Side-chain choices in a minibinder for ribosomal protein bL17

How can a binder cover exposed hydrophobic side chains while accommodating the charged groups between them? This site on the large ribosomal subunit protein bL17 from Spirochaetota poses that problem, since its strands display isoleucines among several arginines and a glutamate.

Target sequence: MRHKNGVKQLGRTHSHRKAMFSNMVTSLFKEERIITTKQKGKELKKISEKLITRAKGNLALPEDAQDKRLHNKREVLKMVKNRDVMKKLFEDIALRFRERNGGYTRLYLIGRRPGDAAEMAIVELVERKPKTEAGGSGKAGGKDKAKEKPKDKVKDKKDKKKSKE

Starting 72-residue minibinder: DPEEKRKEAMRQFMVNLYRYMKEREEFKDEAKELRSLIKRYDEDADDEELGKESRKEGSEFINRFMKKLQAQ

Co-folded model of the target and the binder:
Amino acid sequence: MRHKNGVKQLGRTHSHRKAMFSNMVTSLFKEERIITTKQKGKELKKISEKLITRAKGNLALPEDAQDKRLHNKREVLKMVKNRDVMKKLFEDIALRFRERNGGYTRLYLIGRRPGDAAEMAIVELVERKPKTEAGGSGKAGGKDKAKEKPKDKVKDKKDKKKSKE
Amino acid sequence: DPEEKRKEAMRQFMVNLYRYMKEREEFKDEAKELRSLIKRYDEDADDEELGKESRKEGSEFINRFMKKLQAQ
């Protein structure tokens, strides 16, 4: 105990902090929002965006690059240990951010919670799955235009023609 | 004044929560409740008894909502 006291505490502290962020990022991808302190939220934002970028990397790979796809999944599993949530990240969340380059999460500063001085924040994905109609089978492949095309491109052309600016 | 700063911080906390909630379908009813709470908080600010009650309501709403976000 005597000569191991400081080392064990430090090792347990690092492991505890890593486990905390693993749980937090898993919850963020599962629930798509989490409440935490401002400091933890800033770190969570960094961690989650790196994982989303890695998951998006699989979308850009050729169809025959299965070894690299597996590598990316294994790297994500180091932090997102729930396999269902890991699959959600690659098969759902990454697809939502296919056309976005960074900025996949938002940090909402709420301020100091009443009764305690902790600065609080909400971290959430910037593109959330609609709860009511999200069940549509956009994963059919071959029909990618169903989700991204009709809302974006037509909106640009339809409304902006009136020279809103 | 520390008391006025606490009241302002709580008001700001509720306003920031409302801005967050009003854009999310699953919080539509809660956002309406919070908007009403903020309105009463402001209307009751000058009344000692009503102001105390509206601040209690605000604190209870915040606690319920934060528990909801932390539940898995």
């Amino acid at each position: 105990m005597r000569h191991k006291n400081g080392v064990k505490q430090l090792g347990r502290t690092h492991s505890h902090r890593k486990a905390m962020f693993s749980n937090m990022v898993t919850s963020l991808f599962k629930e798509e929002r989490i409440i935490t302190t401002k400091q933890k939220g800033k770190e969570l934002k960094k961690i989650s965006e790196k994982l989303i970028t890695r998951a998006k990397g699989n979308l850009a790979l050729p169809e025959d690059a299965q070894d690299k796809r597996l590598h990316n999944k294994r790297e994500v599993l180091k932090m997102v240990k729930n396999r269902d949530v890991m699959k959600k990240l690659f098969e759902d969340i990454a697809l939502r951010f296919r056309e976005r380059n960074g900025g996949y999460t938002r940090l909402y500063l709420i301020g100091r919670r009443p009764g305690d001085a902790a600065e609080m924040a909400i971290v959430e994905l910037v593109e959330r799955k609609p709860k009511t109609e999200a069940g549509g089978s956009g994963k059919a492949g071959g029909k990618d235009k169903a989700k991204e095309k009709p809302k974006d491109k037509v909106k640009d052309k339809k409304d902006k023609k009136k020279s809103k600016e | 004044d520390p008391e006025e700063k606490r009241k302002e911080a709580m008001r700001q906390f509720m306003v920031n929560l409302y801005r967050y909630m009003k854009e999310r379908e699953e919080f539509k009813d809660e956002a309406k409740e919070l908007r009403s709470l903020i309105k009463r908080y402001d209307e009751d600010a000058d009344d000692e008894e009503l102001g105390k009650e509206s601040r209690k309501e605000g604190s209870e709403f915040i606690n319920r909502f934060m528990k909801k976000l932390q539940a898995q």

The structures and binding changes described here are computational predictions, not observations. Each step makes one or more substitutions in the current lead, the highest-ranked binder so far, and compares the variant with it.

1. Problem: Ala71Pro changes the loop at the binder's C-terminal end. How does it compare with the start? Solution: It ranks higher and becomes the current lead. Ala71 has no lasting contact, whereas Pro71 rests against target Met24 and Ile34. Binder Leu69 also gains contact with target Ile34 and a backbone-to-backbone hydrogen bond with Ile35. The proline ring probably supplies nonpolar surface while restraining the neighbouring chain.

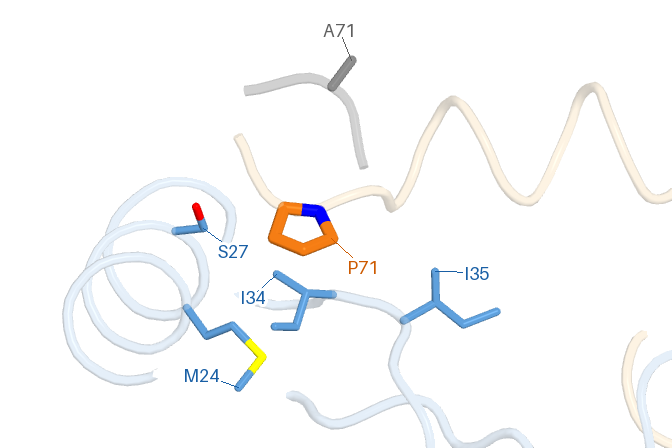
Ala71Pro near target Met24, Ser27, Ile34 and Ile35, with the old side chain gray, the new one orange and target residues blue. These views use one predicted model apiece and draw its polar contacts as dashes; the discussion ignores those that don't recur across predictions.

2. Problem: What follows from combining Phe13Asp in helix 1 with Arg24Thr in the loop after it? Solution: Predicted binding is weaker, so neither is kept. Phe13 covers target Ile110, Gly111, Arg112, Arg113, Pro114 and Met120. Asp13 touches Gly111 and forms a salt bridge with Arg112 and a hydrogen bond to its backbone, but leaves the rest. Thr24 gives up the arginine's salt bridge to target Glu124 and hydrogen bond to Tyr108. The binder shifts, and its Asn16 loses hold of target Ile110. Either substitution could be responsible.

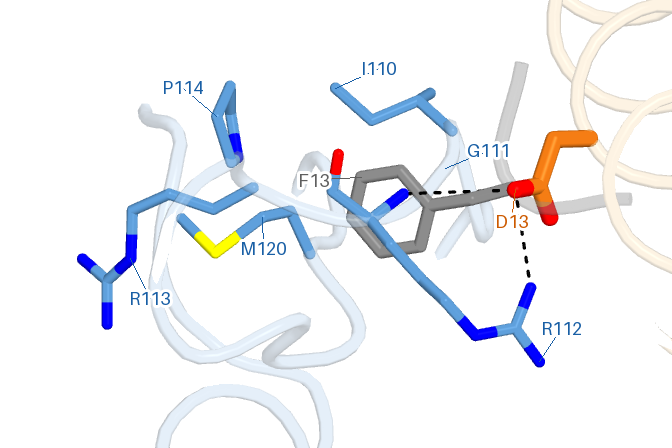
Phe13Asp with target Ile110, Gly111, Arg112, Arg113, Pro114 and Met120.

3. Problem: How does the binder fare with Phe13Leu in helix 1 and Gln70Ile in the terminal loop? Solution: It comes out behind in the prediction, and the current lead stays. Leu13 retains only target Arg112 and Arg113 from the phenylalanine's patch. Ile70 lies against target Ile35, which glutamine merely grazes, but the pose moves and binder Leu69 loses target Ile34. Leucine may lack the breadth of the ring, although its effect is not isolated.

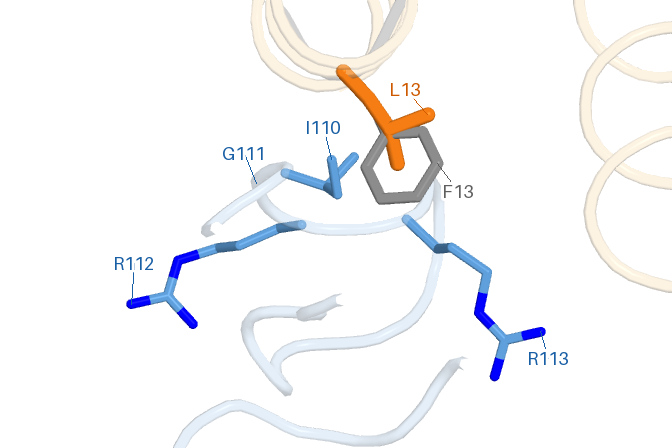
Phe13Leu beside target Ile110, Gly111, Arg112 and Arg113.

4. Problem: Asn16Trp in helix 1 accompanies Met66Phe in helix 3. What is the result? Solution: The variant ranks far lower and is dropped. In the current lead, Asn16 touches target Ile110 and hydrogen-bonds to its backbone, while Met66 meets target Ile35 and Arg113. The variant cannot be placed reliably, so its contacts are unknown. A lost hydrogen bond or crowding by either ring is a plausible cause.

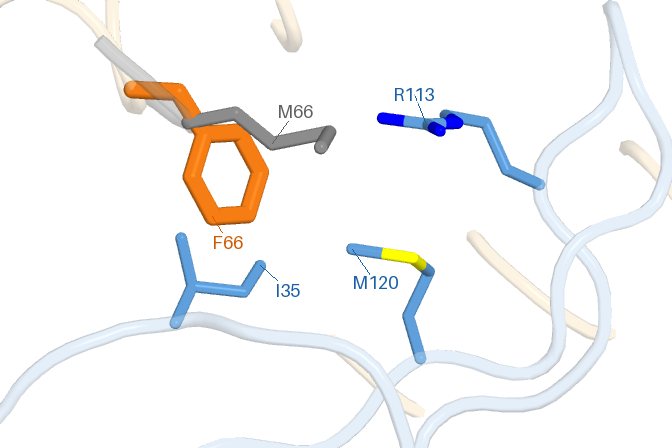
Met66Phe overlaid on the earlier pose, with target Ile35, Arg113 and Met120.

5. Problem: What does Tyr20Asn do in helix 1? Solution: Predicted binding is far weaker, and tyrosine stays. Tyr20 hydrogen-bonds to target Arg33 and Glu124 while lying against Tyr108, Ile122 and Glu124. No dependable pose emerges with asparagine, which is probably too small to serve both the polar and the nonpolar parts of this patch.

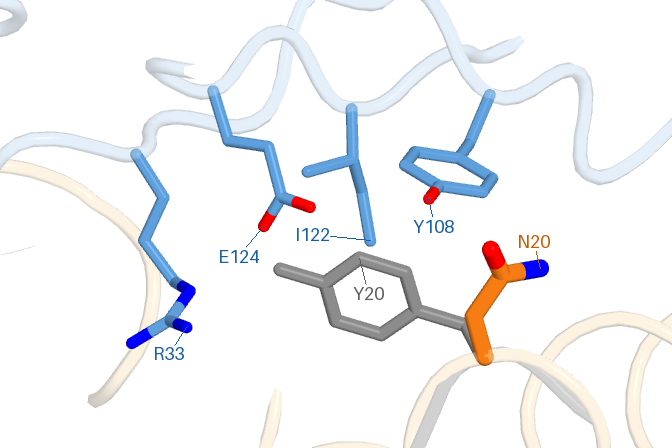
Tyr20Asn overlaid on the earlier pose, with target Arg33, Tyr108, Ile122 and Glu124.

6. Problem: Leu69Pro alters the end of helix 3. Where does it rank? Solution: It ranks lower and is set aside. Leu69 contacts target Arg33, Ile34, Ile35 and Ile122 and pairs with the backbone of Ile35, whereas Pro69 holds no persistent contact. The binder shifts, bringing its Phe65 onto target Ile35 and Ile122 but taking its Pro71 off Ile34. Proline lacks an amide hydrogen and restricts backbone angles, which likely disrupts the pairing.

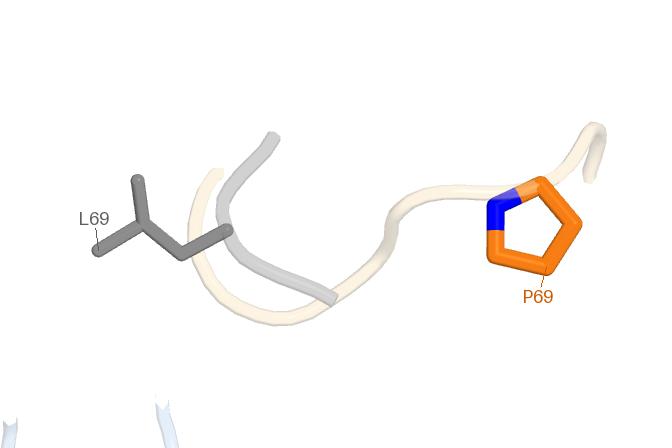
Leu69Pro, with no target residue near enough to draw.

7. Problem: Tyr20Gln places a longer amide than asparagine in helix 1. How does it fare? Solution: It comes out far behind the current lead in the prediction and is not kept. Again there is no trustworthy pose to set against tyrosine's contacts with target Arg33, Tyr108, Ile122 and Glu124. Together, the two amides suggest that hydrogen-bonding ability is insufficient without the ring's reach and surface.

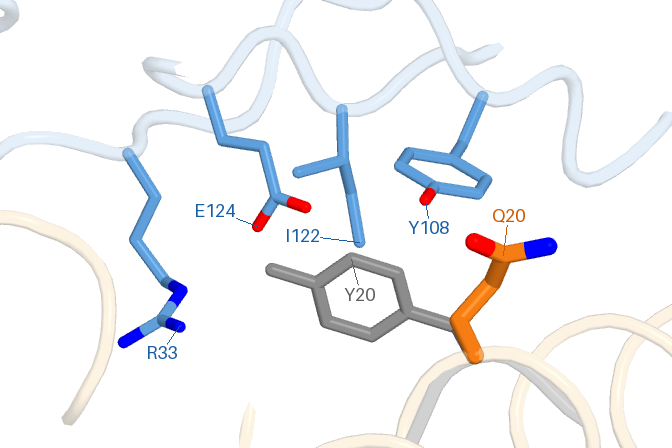
Tyr20Gln overlaid on the earlier pose, with target Arg33, Tyr108, Ile122 and Glu124.

8. Problem: Glu25Gln removes a charge from the loop after helix 1. What happens? Solution: The ranking is essentially unchanged, and the current lead stands. Neither side chain engages the target steadily, which may explain the indifference. Elsewhere, binder Pro71 gains target Ser27, while both it and binder Leu69 lose target Ile34.

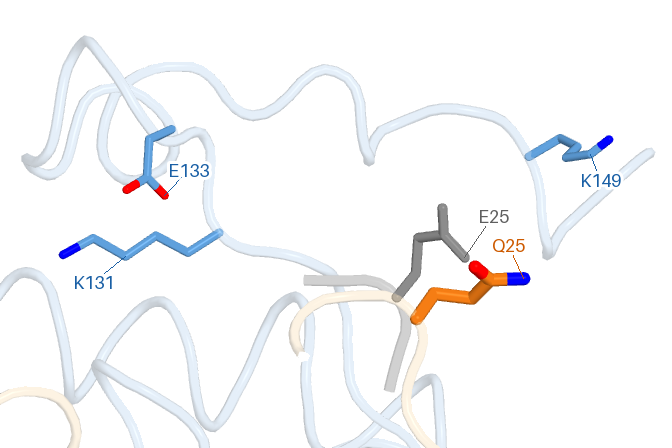
Glu25Gln with target Lys131, Glu133 and Lys149.

9. Problem: What comes of pairing Arg6Glu in helix 1 with Leu69Tyr in helix 3? Solution: Predicted binding is far stronger, and both enter the current lead. Arg6 has no stable partner, but Glu6 accepts a hydrogen bond from the backbone of target Gly115. Tyr69 keeps leucine's contacts with target Arg33, Ile34 and Ile35, including the backbone pairing, and gives up Ile122. Binder Phe65 now covers target Ile35 and Ile122, and binder Met66 reaches target Met120. An acid may suit the arginine-rich surroundings, and tyrosine may reseat helix 3, but the credit cannot be divided.

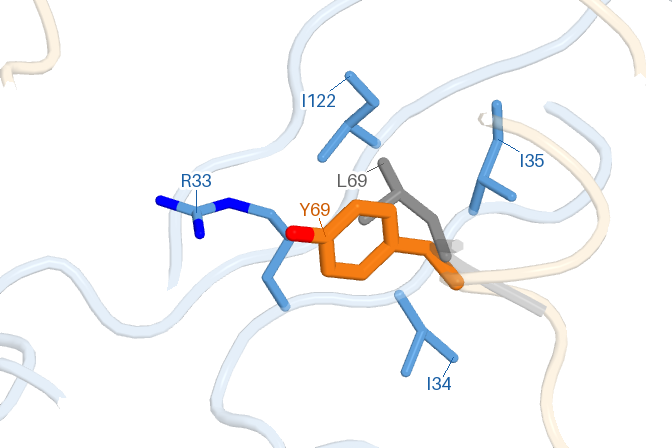
Leu69Tyr with target Arg33, Ile34, Ile35 and Ile122.

10. Problem: How does Ala9Tyr in helix 1 affect the ranking? Solution: The variant comes out ahead in the prediction and becomes the current lead. Alanine only brushes target Arg112, whereas tyrosine lies against both Arg112 and Ala117. Binder Glu6 also gains contact with target Pro114. Aromatic rings can pack well along arginine side chains, so the gain plausibly reflects a wider interface.

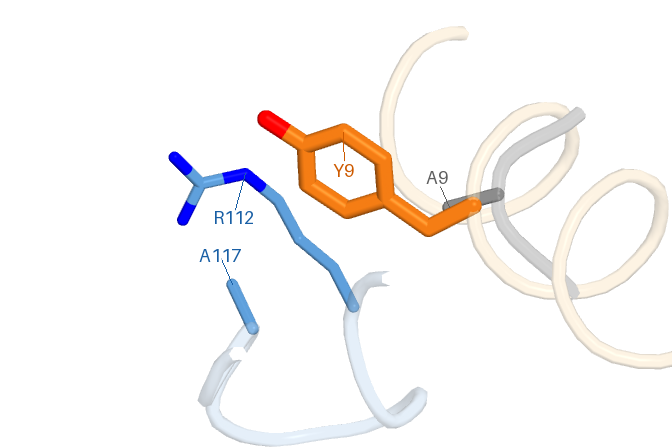
Ala9Tyr beside target Arg112 and Ala117.

11. Problem: Gln70Phe puts a ring in the terminal loop. What is the effect? Solution: It ranks far lower, so glutamine remains. Gln70 hardly reaches target Ile35, while Phe70 contacts Arg33, Ile34, Ile35 and Ile122 in a different binding pose. Binder Phe65 and Tyr69 already cover that surface in the current lead, so the new ring may compete with them. More contact at one residue need not improve the whole interface.

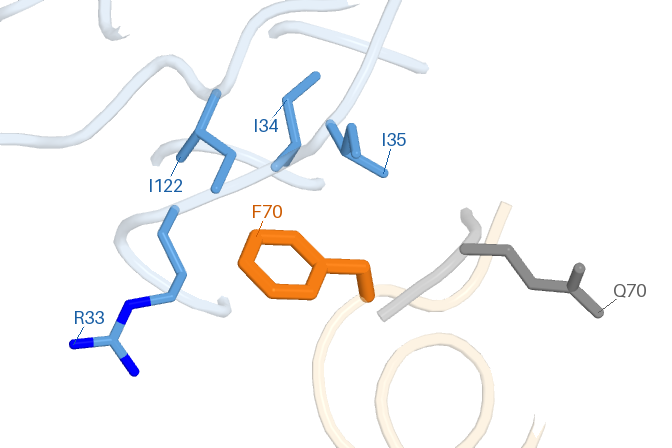
Gln70Phe with target Arg33, Ile34, Ile35 and Ile122.

12. Problem: Phe27Tyr adds a hydroxyl in the loop after helix 1. How does it compare? Solution: Predicted binding is weaker, and the substitution is dropped. Both rings rest on target Arg33, and tyrosine adds a hydrogen bond to it, while binder Met66 loses target Met120. The new bond may not repay the cost of taking water from the hydroxyl, though the contacts do not settle this.

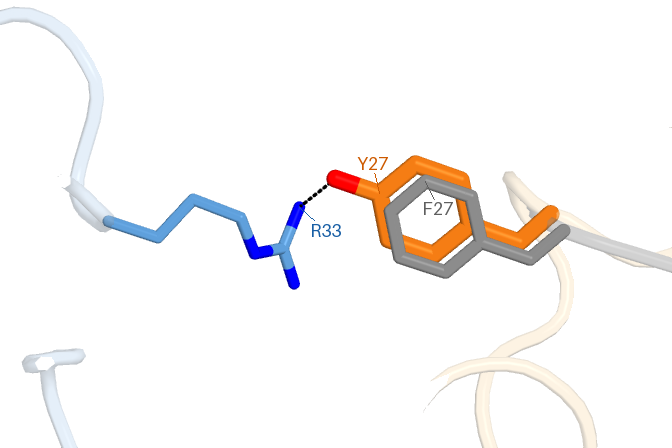
Phe27Tyr beside target Arg33.

13. Problem: Where does Leu17Asn, in helix 1, leave the design? Solution: It falls far behind in the prediction, and leucine stays. Leu17 only skims target Ile122 in the current lead. Asn17 touches target Ile110, and binder Met66 loses target Met120. These modest changes do not explain so large a drop. Leucine may support the binder's own fold, which a polar residue with low helix propensity would do poorly.

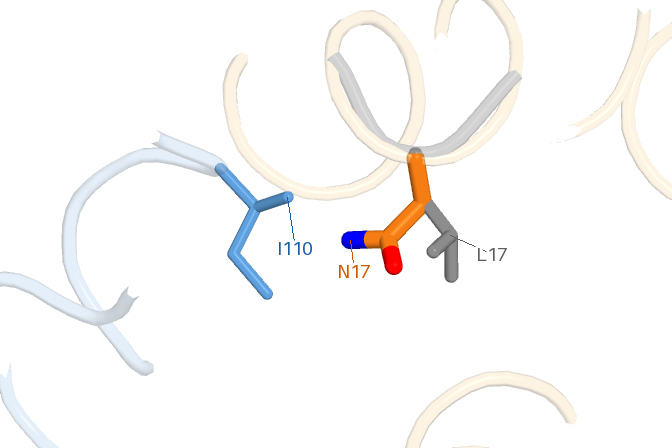
Leu17Asn beside target Ile110.

14. Problem: What about Leu17Tyr at the same position? Solution: This variant ranks far lower than the current lead and is discarded. Tyrosine reaches target Ile35, Ile110 and Ile122, much more than leucine does, and binder Glu26 gains a salt bridge with target Arg128. The added contacts cannot account for the result. With step 13, it suggests a space fitted to leucine's size and nonpolar character.

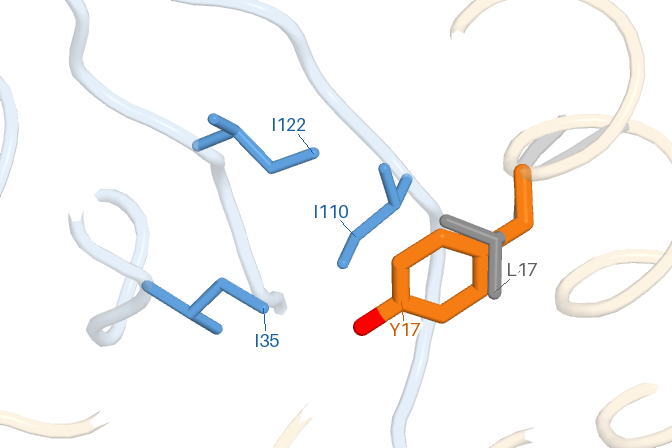
Leu17Tyr with target Ile35, Ile110 and Ile122.

15. Problem: Phe27Ile exchanges a loop ring for a branched side chain. What follows? Solution: Predicted binding weakens, so phenylalanine is retained. Isoleucine scarcely meets target Arg33, on which the ring rests, although binder Glu26 gains a salt bridge with target Arg128. Since tyrosine also ranks lower, this position appears to prefer a flat ring without a polar tip.

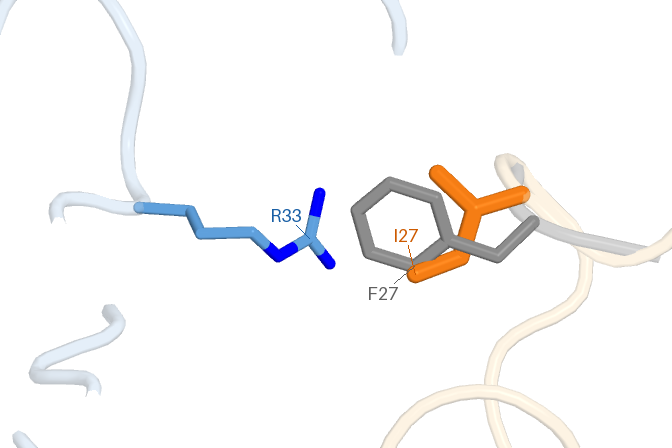
Phe27Ile beside target Arg33.

16. Problem: How does Phe13Val in helix 1 fare? Solution: It comes out behind in the prediction and is not carried forward. Phe13 spans target Ile110, Arg112, Arg113, Pro114 and Met120, whereas valine touches only Gly111. This single substitution supports the inference from steps 2 and 3 that smaller side chains leave too much of the patch uncovered.

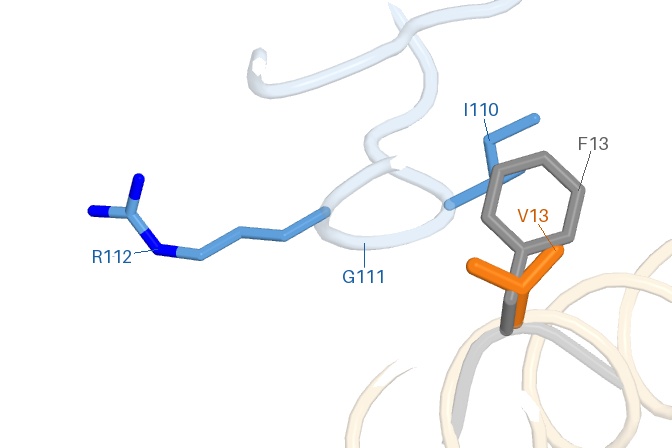
Phe13Val with target Ile110, Gly111 and Arg112.

The best design overall is the variant from step 10, carrying Arg6Glu, Ala9Tyr, Leu69Tyr and Ala71Pro. It ranks far higher than the start, and its interface is predicted with confidence.

Final sequence: DPEEKEKEYMRQFMVNLYRYMKEREEFKDEAKELRSLIKRYDEDADDEELGKESRKEGSEFINRFMKKYQPQ

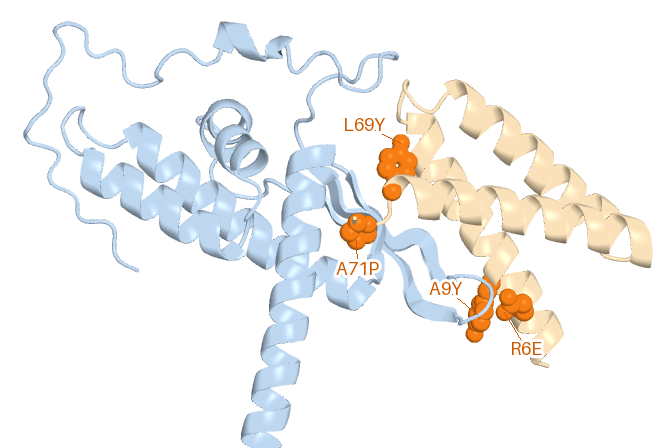
The final complex, with the target pale blue, the binder pale orange and side chains that differ from the start as orange spheres.

For this target, the predictions favor aromatic side chains that span its mixed nonpolar and charged surface. On binder helix 1, Phe13 covers the target patch around Ile110 and Pro114, Tyr20 combines packing with hydrogen bonds to target Arg33 and Glu124, and Tyr9 extends onto target Arg112 and Ala117. In the following loop, Phe27 offers a plain ring to target Arg33. Binder Glu6 and Asn16 supply polar groups for the target's backbone, though neither is tested alone.

At the binder's other end, the favored arrangement places nonpolar Phe65 and Met66 over target Ile35, pairs the backbone of Tyr69 with that same residue, and sets Pro71 against target Met24 and Ile34. The support for Tyr69 comes only in combination with Glu6.

The predictions argue against smaller side chains at binder positions 13 and 20, asparagine or tyrosine in place of Leu17, tyrosine or isoleucine at 27, proline at 69, phenylalanine at 70, and Trp16 together with Phe66. They tend to favor added contacts that leave the existing packing and backbone hydrogen bonds in place.